# Ranking antibody Fv variants against Immunity protein 8

The target is Immunity protein 8 from Listeria seeligeri.

Target sequence (residues named without a prefix): MKRLEVKDYYSADIADLEDFSPDDVNNFYFHLEFNINEVSDERSSIFSVVVATPYSLNQRKINVKTSKTKFLVVNQFDWNEIKNKIKRITEDCQCDYSNIEVLLDYFNWEYE

Starting Fv (heavy chain H: and light chain L:, each numbered sequentially): VH: QITLKESGPTLVKPTQTLTLTCTVSGFSLTKHNVHWIRQPPGKALEWLGVILAENVIRYNAAFMSRLTITKDNSKNQVVLTMNNMDPVDTATYYCARKDDVTGLFAYWGQGTLVTVSS VL: DIQMTQSPSSLSASVGDRVTITCKASQDIFVLLAWYQQKPGKAPKLLIYDASKRLTGVPDRFSGSGYGTDFTFTISSLQPEDIATYFCQQSLEAPPTFGQGTKLEIK

This is the structural model for those sequences.
């Protein structure tokens, strides 16, 4: 079975995601990058999303449905929940590395 | 007080390698990312890349074949190396840090003008 | 990449004038636009984020507006110290991209 995995989370906006604690867990917006590769394969593709809360989207009048940029909408900042949502999207695509482009319905493609 | 300061040569000949150092104070390189941005005379700012607190590096695709960014956390220094310089690379080079709340470049060095000419 | 286009490229105005600069994005960026001031020989200074929100300490004469692809930066009453080049920047996606700038001069 060929399986995709998500790892190596980074943000150019937020240093040290593991220790980050926003002033308001209901009001944040940031760019998140992550690697997706096939298990046992050393090559990976870099994807990204803009992580935002409904409050921050409303404050910025962002319409995620019309945006070419892909968003991950979460109710509040919870780093483990953010990671789990990205993993679930990746698992639910029912895809492998040969058709990884299907994930572009959910994520932005960044660097190789 | 957060500060960044660029240092290095101001004149480089075509084909030579440019090395610039950004010295920071008032924050830790283990806790904050540092970006390199340049501005050719009379032209738009160009983002070159970032080195993350975790030592991961991201480059602008237009420059990545010629760029290397490194850092030394104990010396509070970030180093930009750019190979095969050309007169079109003449620019003021800045290091910058984002504000954690806005995600925008709130802290800049004063910049250093690098001229590439024979 | 999202391209940012400013107009005019340069502008000459008198003290007390209302100055308007525009920035156009190549795609919808909602309000995710910042304005910077760069005085001659100096690094850029962030003035406005999210199209219209002034940073603390930025004078009230500076304002911004816009949504989507078309954005406006206004100086309501031009002062001598406002001689600078003004840039927009989109903050929707990486890489960050900047307008080419508007050089503002006092006559």
């Amino acid at each position: 079975m060929k399986r995709l995995e998500v790892k190596d989370y980074y943000s150019a906006d937020i240093a040290d995601l593991e220790d980050f604690s926003p002033d308001d867990v209901n009001n944040f917006y940031f760019h998140l990058e992550f690697n997706i590769n096939e298990v046992s394969d050393e090559r990976s593709s870099i994807f990204s999303v803009v992580v935002a809360t409904p409050y921050s989207l409303n404050q910025r009048k962002i319409n995620v449905k019309t945006s070419k940029t892909k968003f991950l909408v979460v109710n509040q900042f919870d780093w483990n929940e953010i990671k789990n949502k990205i993993k679930r999207i990746t698992e639910d695509c029912q895809c492998d590395y040969s058709n990884i482009e299907v994930l572009l319905d959910y994520f932005n493609w960044e660097y190789e | 007080q957060i500060t960044l300061k660029e240092s290095g040569p101001t004149l480089v000949k075509p084909t030579q390698t440019l090395t610039l150092t950004c010295t920071v104070s008032g924050f830790s390189l283990t806790k904050h990312n540092v970006h390199w941005i340049r501005q050719p005379p009379g032209k738009a700012l160009e983002w070159l890349g970032v080195i993350l607190a975790e030592n991961v590096i991201r480059y602008n695709a237009a420059f990545m074949s010629r760029l290397t960014i490194t850092k030394d956390n104990s010396k509070n220094q970030v180093v930009l190396t750019m190979n095969n310089m050309d007169p079109v690379d003449t620019a003021t080079y800045y290091c910058a840090r984002k504000d954690d709340v806005t995600g925008l470049f709130a802290y800049w060095g004063q910049g250093t003008l690098v001229t590439v000419s024979s | 990449d999202i391209q940012m286009t400013q107009s005019p490229s340069s502008l000459s105005a008198s003290v007390g004038d209302r100055v308007t600069i525009t920035c156009k994005a190549s795609q919808d960026i909602f309000v995710l636009l910042a304005w910077y001031q760069q005085k001659p020989g100096k690094a850029p200074k962030l003035l406005i984020y999210d199209a219209s929100k002034r940073l603390t300490g930025v004078p009230d004469r500076f304002s911004g507006s816009g949504y989507g692809t078309d954005f406006t930066f206004t100086i309501s009453s031009l002062q001598p110290e406002d001689i600078a080049t003004y840039f927009c920047q989109q903050s929707l996606e990486a890489p960050p991209t900047f307008g080419q700038g508007t050089k503002l001069e006092i006559k």

Every structure and outcome here is predicted by a computational model, and none has been measured in an experiment.

## Candidate 1

Problem: How does L:Leu32Pro + L:Leu92Asp, in CDR-L1 and CDR-L3, compare with the starting design, our first incumbent?

Solution: It ranks far lower, with no reliably modelled complex. In the incumbent, L:Leu32 lies against Tyr29 and Arg60, while L:Leu92 touches Thr69 and Phe71 and hydrogen-bonds to His31 through its backbone. Proline may distort its loop, and aspartate may bury a charge, but their effects cannot be separated.

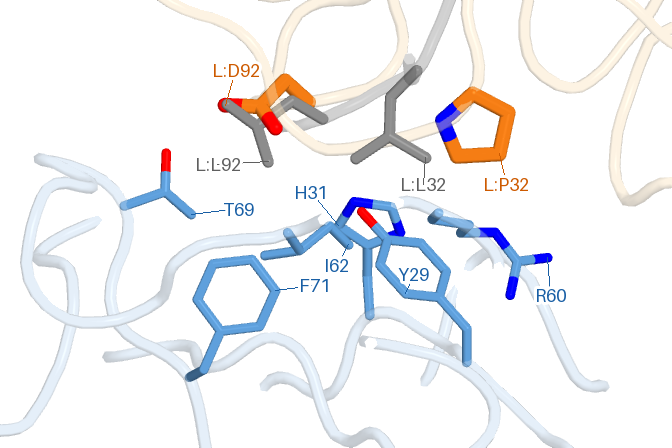
L:Leu32Pro + L:Leu92Asp is laid onto the incumbent's pose near Tyr29, Arg60, Thr69 and Phe71, with old side chains gray, new ones orange and target residues blue. In every panel, a dashed line is a polar contact in that particular model; the text counts only contacts that most of the models share.

## Candidate 2

Problem: What follows from H:Lys31Ser + L:Glu93Arg, in CDR-H1 and CDR-L3?

Solution: The pair ranks far lower and cannot be placed with confidence. It removes the side chains that make a salt bridge to Asp16 (H:Lys31) and a hydrogen bond to Thr69 (L:Glu93). The lost bridge or arginine's bulk and opposite charge could be responsible.

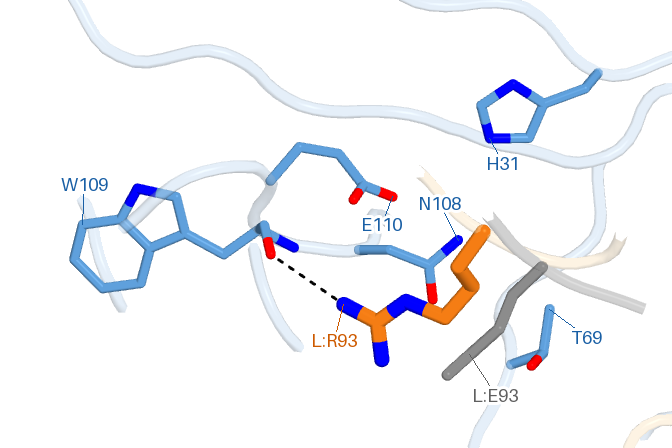
L:Glu93Arg is shown near His31, Thr69 and Glu110.

## Candidate 3

Problem: Where does H:Glu54Gly + L:Val31Thr, in CDR-H2 and CDR-L1, rank?

Solution: About level, so the incumbent stays. Glycine gives up the contact with Tyr10, while threonine trades valine's packing against Arg60 for a hydrogen bond to that residue's backbone. L:Phe30 also reaches Lys61, and H:Met64 replaces H:Arg58 against Tyr111. These changes may cancel, or each may matter little.

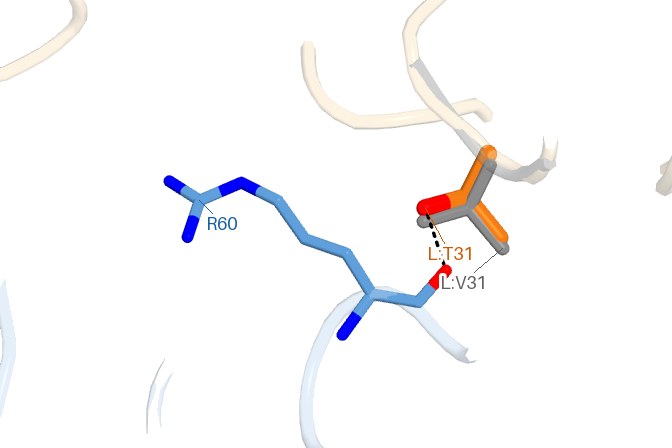
L:Val31Thr is shown beside Arg60.

## Candidate 4

Problem: What happens when L:Phe30His exchanges one ring for another in CDR-L1?

Solution: The design ranks lower. Phenylalanine rests against Ile62, Asn63 and Ser67. Histidine keeps Ile62 and Ser67 and hydrogen-bonds to the latter, but loses Asn63. Among other shifts, CDR-L3 loses its Phe71 packing and Thr69 hydrogen bond. The larger, less polar ring seems to suit this target loop better.

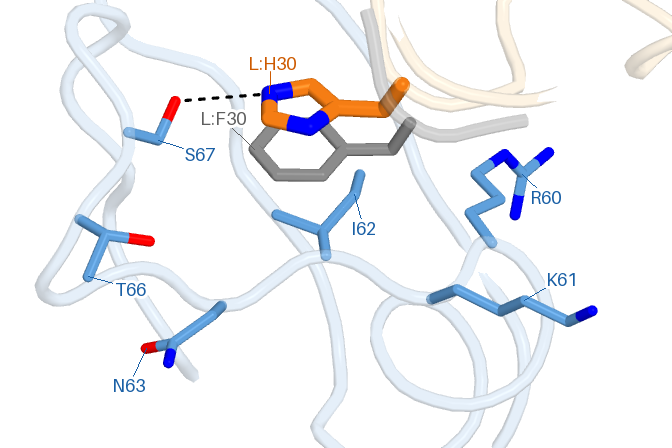
L:Phe30His appears with Ile62, Asn63 and Ser67.

## Candidate 5

Problem: How does the charge reversal H:Glu54Lys fare in CDR-H2?

Solution: Its rank is essentially unchanged, and it is not kept. Glutamate touches Tyr10, whereas lysine finds no lasting partner. In this setting, neither that contact nor the sign of the charge appears important.

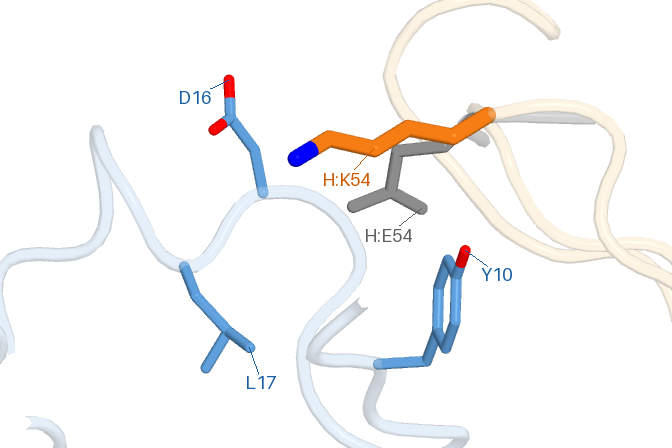
H:Glu54Lys is drawn with Tyr10, Asp16 and Leu17.

## Candidate 6

Problem: What is the effect of L:Phe30Leu, which makes this CDR-L1 position aliphatic?

Solution: Leucine ranks far lower, and the model settles on no dependable arrangement. Hydrophobicity alone is apparently insufficient beside Ile62, Asn63 and Ser67, where the breadth of the flat ring probably matters.

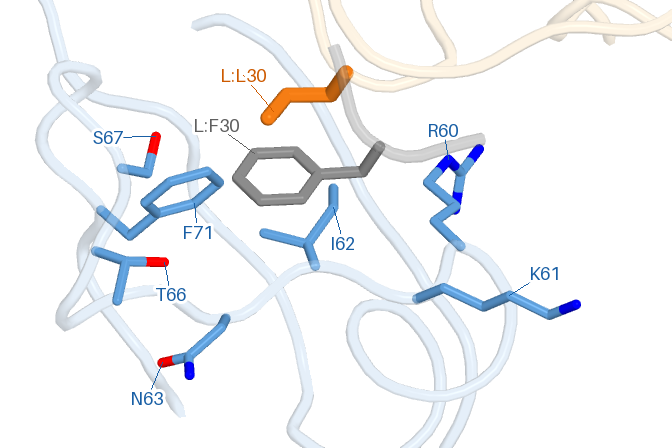
L:Phe30Leu is shown among Ile62, Asn63, Ser67 and Phe71.

## Candidate 7

Problem: Where does L:Glu93Ser, in CDR-L3, place the design?

Solution: It roughly ties with the incumbent, which remains. Glutamate's hydrogen bond to Thr69 disappears, and serine only grazes His31 and Thr69. Meanwhile, Tyr111 gains a hydrogen bond with the H:Tyr59 backbone and loses contact with H:Arg58. The glutamate looks dispensable, so its removal alone is unlikely to explain candidate 2.

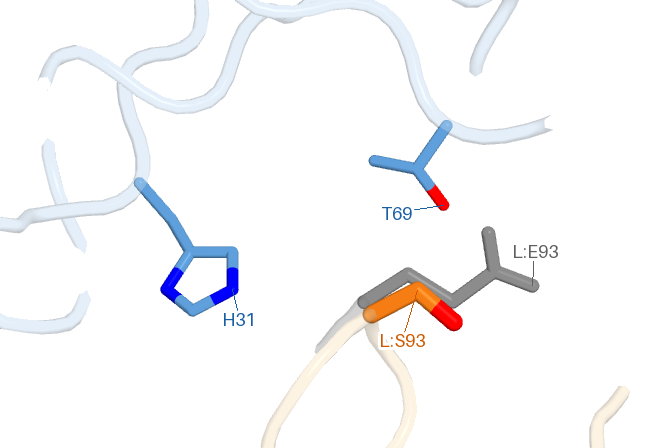
L:Glu93Ser appears beside His31 and Thr69.

## Candidate 8

Problem: How do the adjacent CDR-L1 mutations L:Phe30Val + L:Val31Gln fare?

Solution: Together they rank far lower, yielding no trustworthy complex. Both the ring against Ile62, Asn63 and Ser67 and the valine against Arg60 are replaced. Candidates 4 and 6 cast suspicion on the missing ring, though glutamine may contribute.

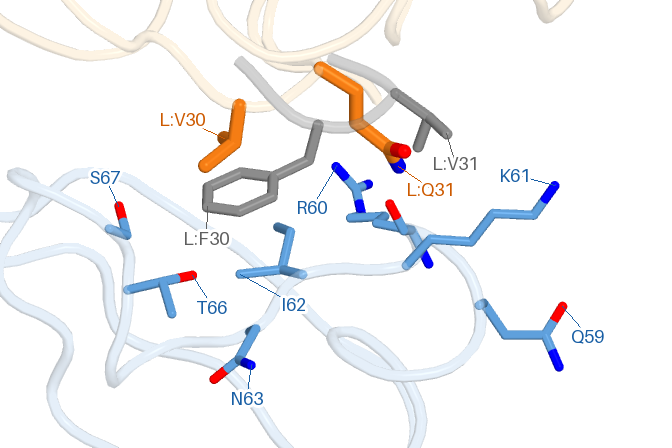
L:Phe30Val + L:Val31Gln is drawn with Arg60, Ile62, Asn63 and Ser67.

## Candidate 9

Problem: What comes of L:Val31Pro + L:Asp50Gly, in CDR-L1 and CDR-L2?

Solution: This candidate ranks far lower, and its position on the target is uncertain. Both original residues touch Arg60, with L:Asp50 forming a salt bridge. Glycine removes that charge partner and proline constrains the backbone, so either could disrupt the site.

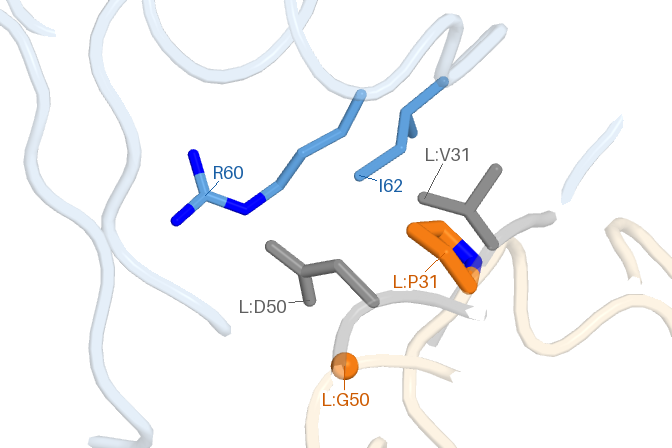
L:Val31Pro + L:Asp50Gly is shown near Arg60 and Ile62.

## Candidate 10

Problem: How does a positive charge in CDR-L1, L:Val31Lys, affect the ranking?

Solution: It ranks about the same and is set aside. Lysine still lies against Arg60 and adds a hydrogen bond between their backbones, while L:Leu92 loses Phe71. Its flexible chain may hold the charged tip clear of the arginine's.

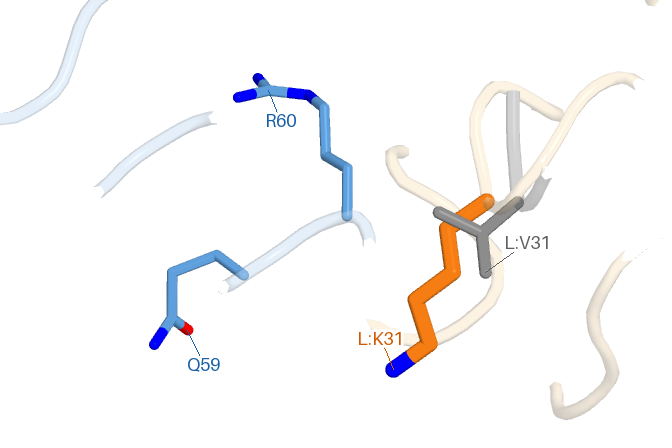
L:Val31Lys appears with Gln59 and Arg60.

## Candidate 11

Problem: Where does H:Arg58Met + L:Val31Asp, in CDR-H2 and CDR-L1, rank?

Solution: Far lower, without a reliable placement. H:Arg58 touches Tyr111 and forms a salt bridge with Glu33 that neutral methionine cannot reproduce. Aspartate also replaces a nonpolar neighbour of Arg60. Losing the bridge is a plausible cause, but the pair does not isolate it.

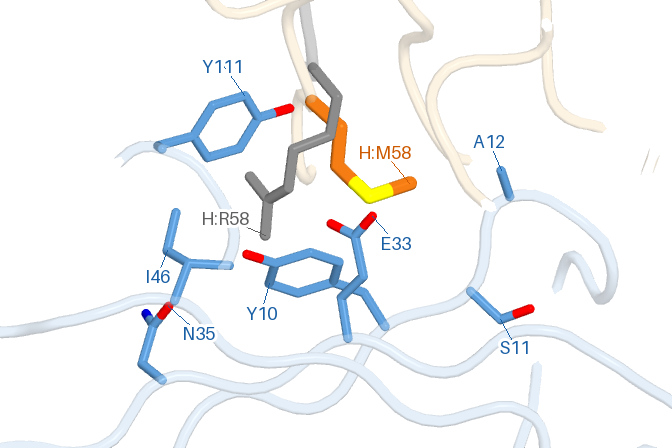
H:Arg58Met is drawn with Tyr10, Glu33 and Tyr111.

## Candidate 12

Problem: What happens with H:Leu52Tyr + H:Val101Tyr, in CDR-H2 and CDR-H3?

Solution: The pair ranks higher and becomes the incumbent. Where leucine touches only Tyr10, H:Tyr52 also reaches Ser11 and Ala12 and hydrogen-bonds to Glu33. H:Tyr101 meets Asp23, whereas valine has no stable contact, and H:Arg58 picks up Ile46. The larger rings probably fill unused space, with a hydroxyl well suited to Glu33's carboxylate, but neither mutation can take sole credit.

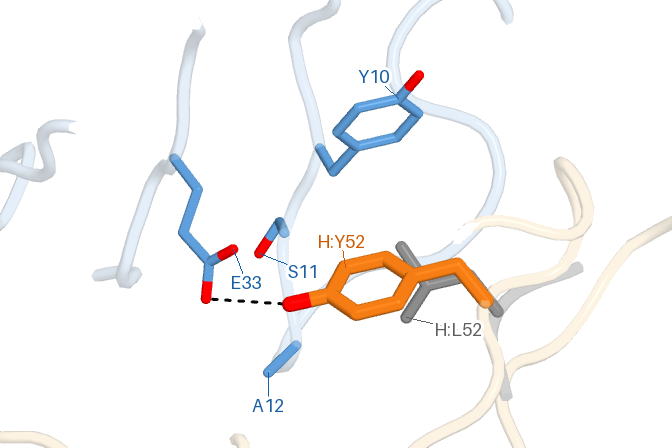
H:Leu52Tyr is shown with Tyr10, Ser11, Ala12 and Glu33.

## Candidate 13

Problem: How does L:Val31Thr + L:Pro95Lys, in CDR-L1 and CDR-L3, compare with the new incumbent?

Solution: It ranks higher, and both mutations carry forward. Threonine, shaped like valine but bearing a hydroxyl, keeps the Arg60 contact, hydrogen-bonds to its backbone and touches Lys61. L:Phe30 gains Lys61, L:Leu32 regains Arg60 and H:Tyr52 settles against Glu33, although the H:Arg58 contact with Ile46 and the L:Glu93 bond to Thr69 lapse.

Neither L:Pro95 nor L:Lys95 steadily touches the target, so any effect there is presumably indirect. Threonine's own share is uncertain, since it also features in the level result of candidate 3.

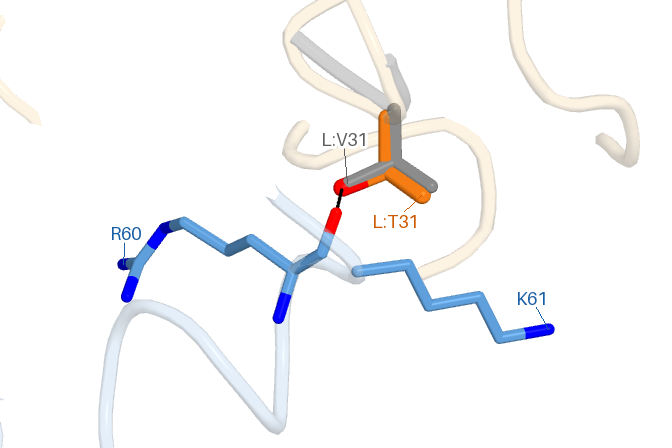
L:Val31Thr appears beside Arg60 and Lys61.

## Candidate 14

Problem: What does H:Glu54Lys do in CDR-H2 of the present incumbent?

Solution: Here it ranks higher and is adopted. Lysine keeps glutamate's contact with Tyr10 and adds a hydrogen bond to the Tyr9 backbone, while H:Asn33 recovers its bond to the Ala12 backbone. The same mutation is neutral in candidate 5, so the intervening changes, perhaps nearby H:Tyr52, seem to position lysine to act as a donor.

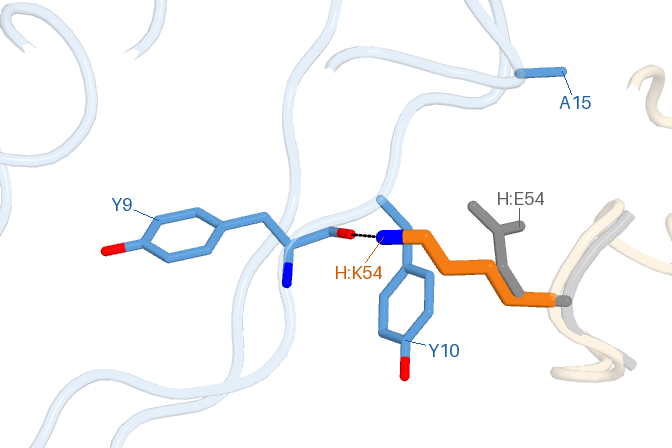
H:Glu54Lys is drawn with Tyr9, Tyr10 and Ala15.

## Candidate 15

Problem: How does the CDR-L1 mutation L:Phe30Val fare by itself?

Solution: Valine ranks lower. The ring spans Lys61, Ile62, Asn63 and Ser67, but valine reaches only Ile62. L:Thr31 also loses Lys61, and L:Ser91 its backbone bond to Tyr29. A salt bridge gained between H:Lys31 and Asp19 apparently cannot offset the thinner packing.

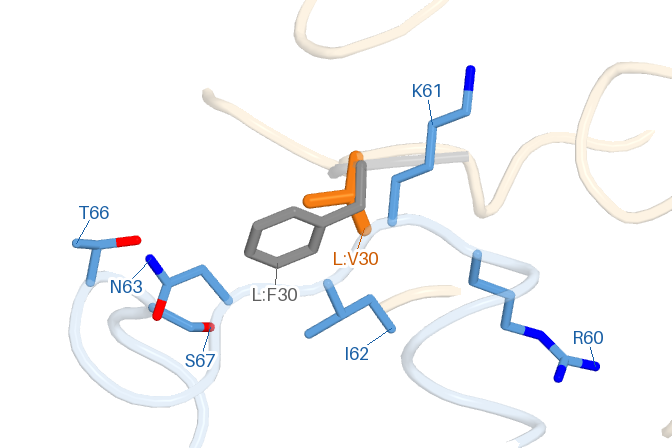
L:Phe30Val is shown among Lys61, Ile62, Asn63 and Ser67.

## Candidate 16

Problem: What results from H:Asn33Asp + L:Ser91Tyr, in CDR-H1 and CDR-L3?

Solution: The design ranks lower. Asparagine hydrogen-bonds to the backbone of Ser11 and Ala12 and touches Ala15, whereas aspartate merely brushes Ser11 and Ala12. H:Lys54 loses its Tyr9 bond too. L:Tyr91 retains serine's backbone bonds to Tyr29 and His31, so the missing amide donor is the likelier cause, though it is not tested alone.

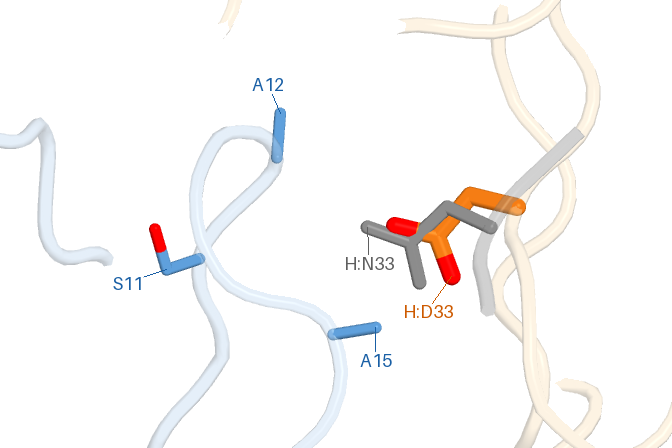
H:Asn33Asp appears with Ser11, Ala12 and Ala15.

## Candidate 17

Problem: Where does H:Tyr52Asn + L:Ser91Phe, in CDR-H2 and CDR-L3, rank?

Solution: Lower than the incumbent. Asparagine keeps Tyr10 but loses Ala12 and Glu33, probably for lack of reach. The L:Phe91 backbone bonds to His31 but no longer to Tyr29. H:Lys54 leaves Tyr9 and Tyr10, and L:Phe30 leaves Lys61, while other CDR-H2 residues gain contacts with Tyr10 and Ala15. Either mutation may contribute to the drop.

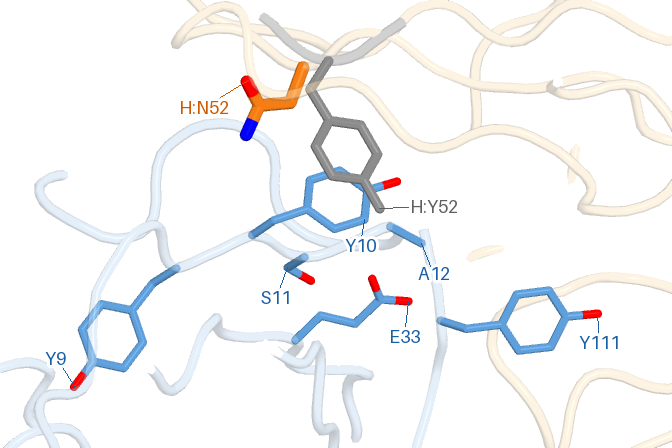
H:Tyr52Asn is drawn with Tyr10, Ala12 and Glu33.

## Candidate 18

Problem: What is the effect of H:Asp99Ile + L:Thr31Asp, in CDR-H3 and CDR-L1?

Solution: The pair ranks lower. Isoleucine loses aspartate's faint contact with Asp13. L:Asp31 gains a salt bridge to Arg60 but gives up threonine's bond to that residue's backbone and its Lys61 contact. Elsewhere, H:Tyr101 and L:Tyr67 gain bonds to the target backbone, while H:Lys54 loses Tyr9, H:Tyr101 loses Asp23 and L:Phe30 loses Lys61. These mixed changes point to no single cause.

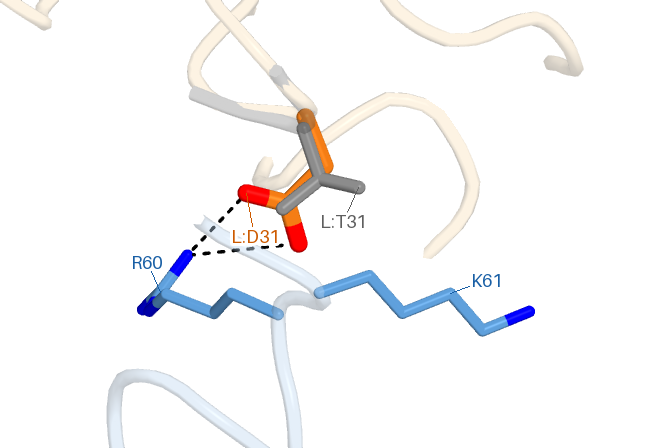
L:Thr31Asp is shown beside Arg60 and Lys61.

## The resulting design and the target's preferences

Candidate 14 is the best overall. It carries H:Leu52Tyr + H:Glu54Lys + H:Val101Tyr + L:Val31Thr + L:Pro95Lys, ranks far higher than the start and has a confidently predicted interface.

Final Fv: VH: QITLKESGPTLVKPTQTLTLTCTVSGFSLTKHNVHWIRQPPGKALEWLGVIYAKNVIRYNAAFMSRLTITKDNSKNQVVLTMNNMDPVDTATYYCARKDDYTGLFAYWGQGTLVTVSS VL: DIQMTQSPSSLSASVGDRVTITCKASQDIFTLLAWYQQKPGKAPKLLIYDASKRLTGVPDRFSGSGYGTDFTFTISSLQPEDIATYFCQQSLEAKPTFGQGTKLEIK

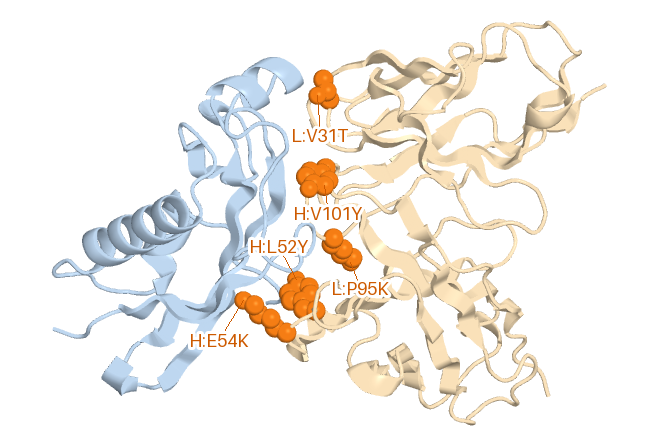
The final complex shows the target in pale blue and the binder in pale orange, with side chains that differ from the start as orange spheres.

On the light chain, the predictions favor a broad aromatic ring, L:Phe30, against the target's Lys61 to Ser67 stretch. Arg60 is surrounded by small, polar L:Thr31, hydrophobic L:Leu32 and acidic L:Asp50, with some latitude at the first of these. L:Ser91 and L:Leu92 hold His31 through their backbones.

On the heavy chain, they favor aromatic reach, with H:Tyr52 spanning Tyr10, Ala12 and Glu33 and H:Tyr101 covering Phe20, Pro22 and Asp23. The amide of H:Asn33 and, in this setting, the amine of H:Lys54 suit the target backbone from Tyr9 to Ala12. Basic H:Arg58 and H:Lys98 pair with Glu33 and Asp13, respectively.

The predictions most clearly disfavor replacing L:Phe30 with histidine, leucine or valine. Paired mutations suggest, less certainly, avoiding proline in CDR-L1, aspartate in place of H:Asn33, L:Thr31 or L:Leu92, arginine in place of L:Glu93, and a ring in place of L:Ser91. With the same caution, they favor keeping the long side chain of H:Tyr52 and the charge partners of Glu33 and Arg60.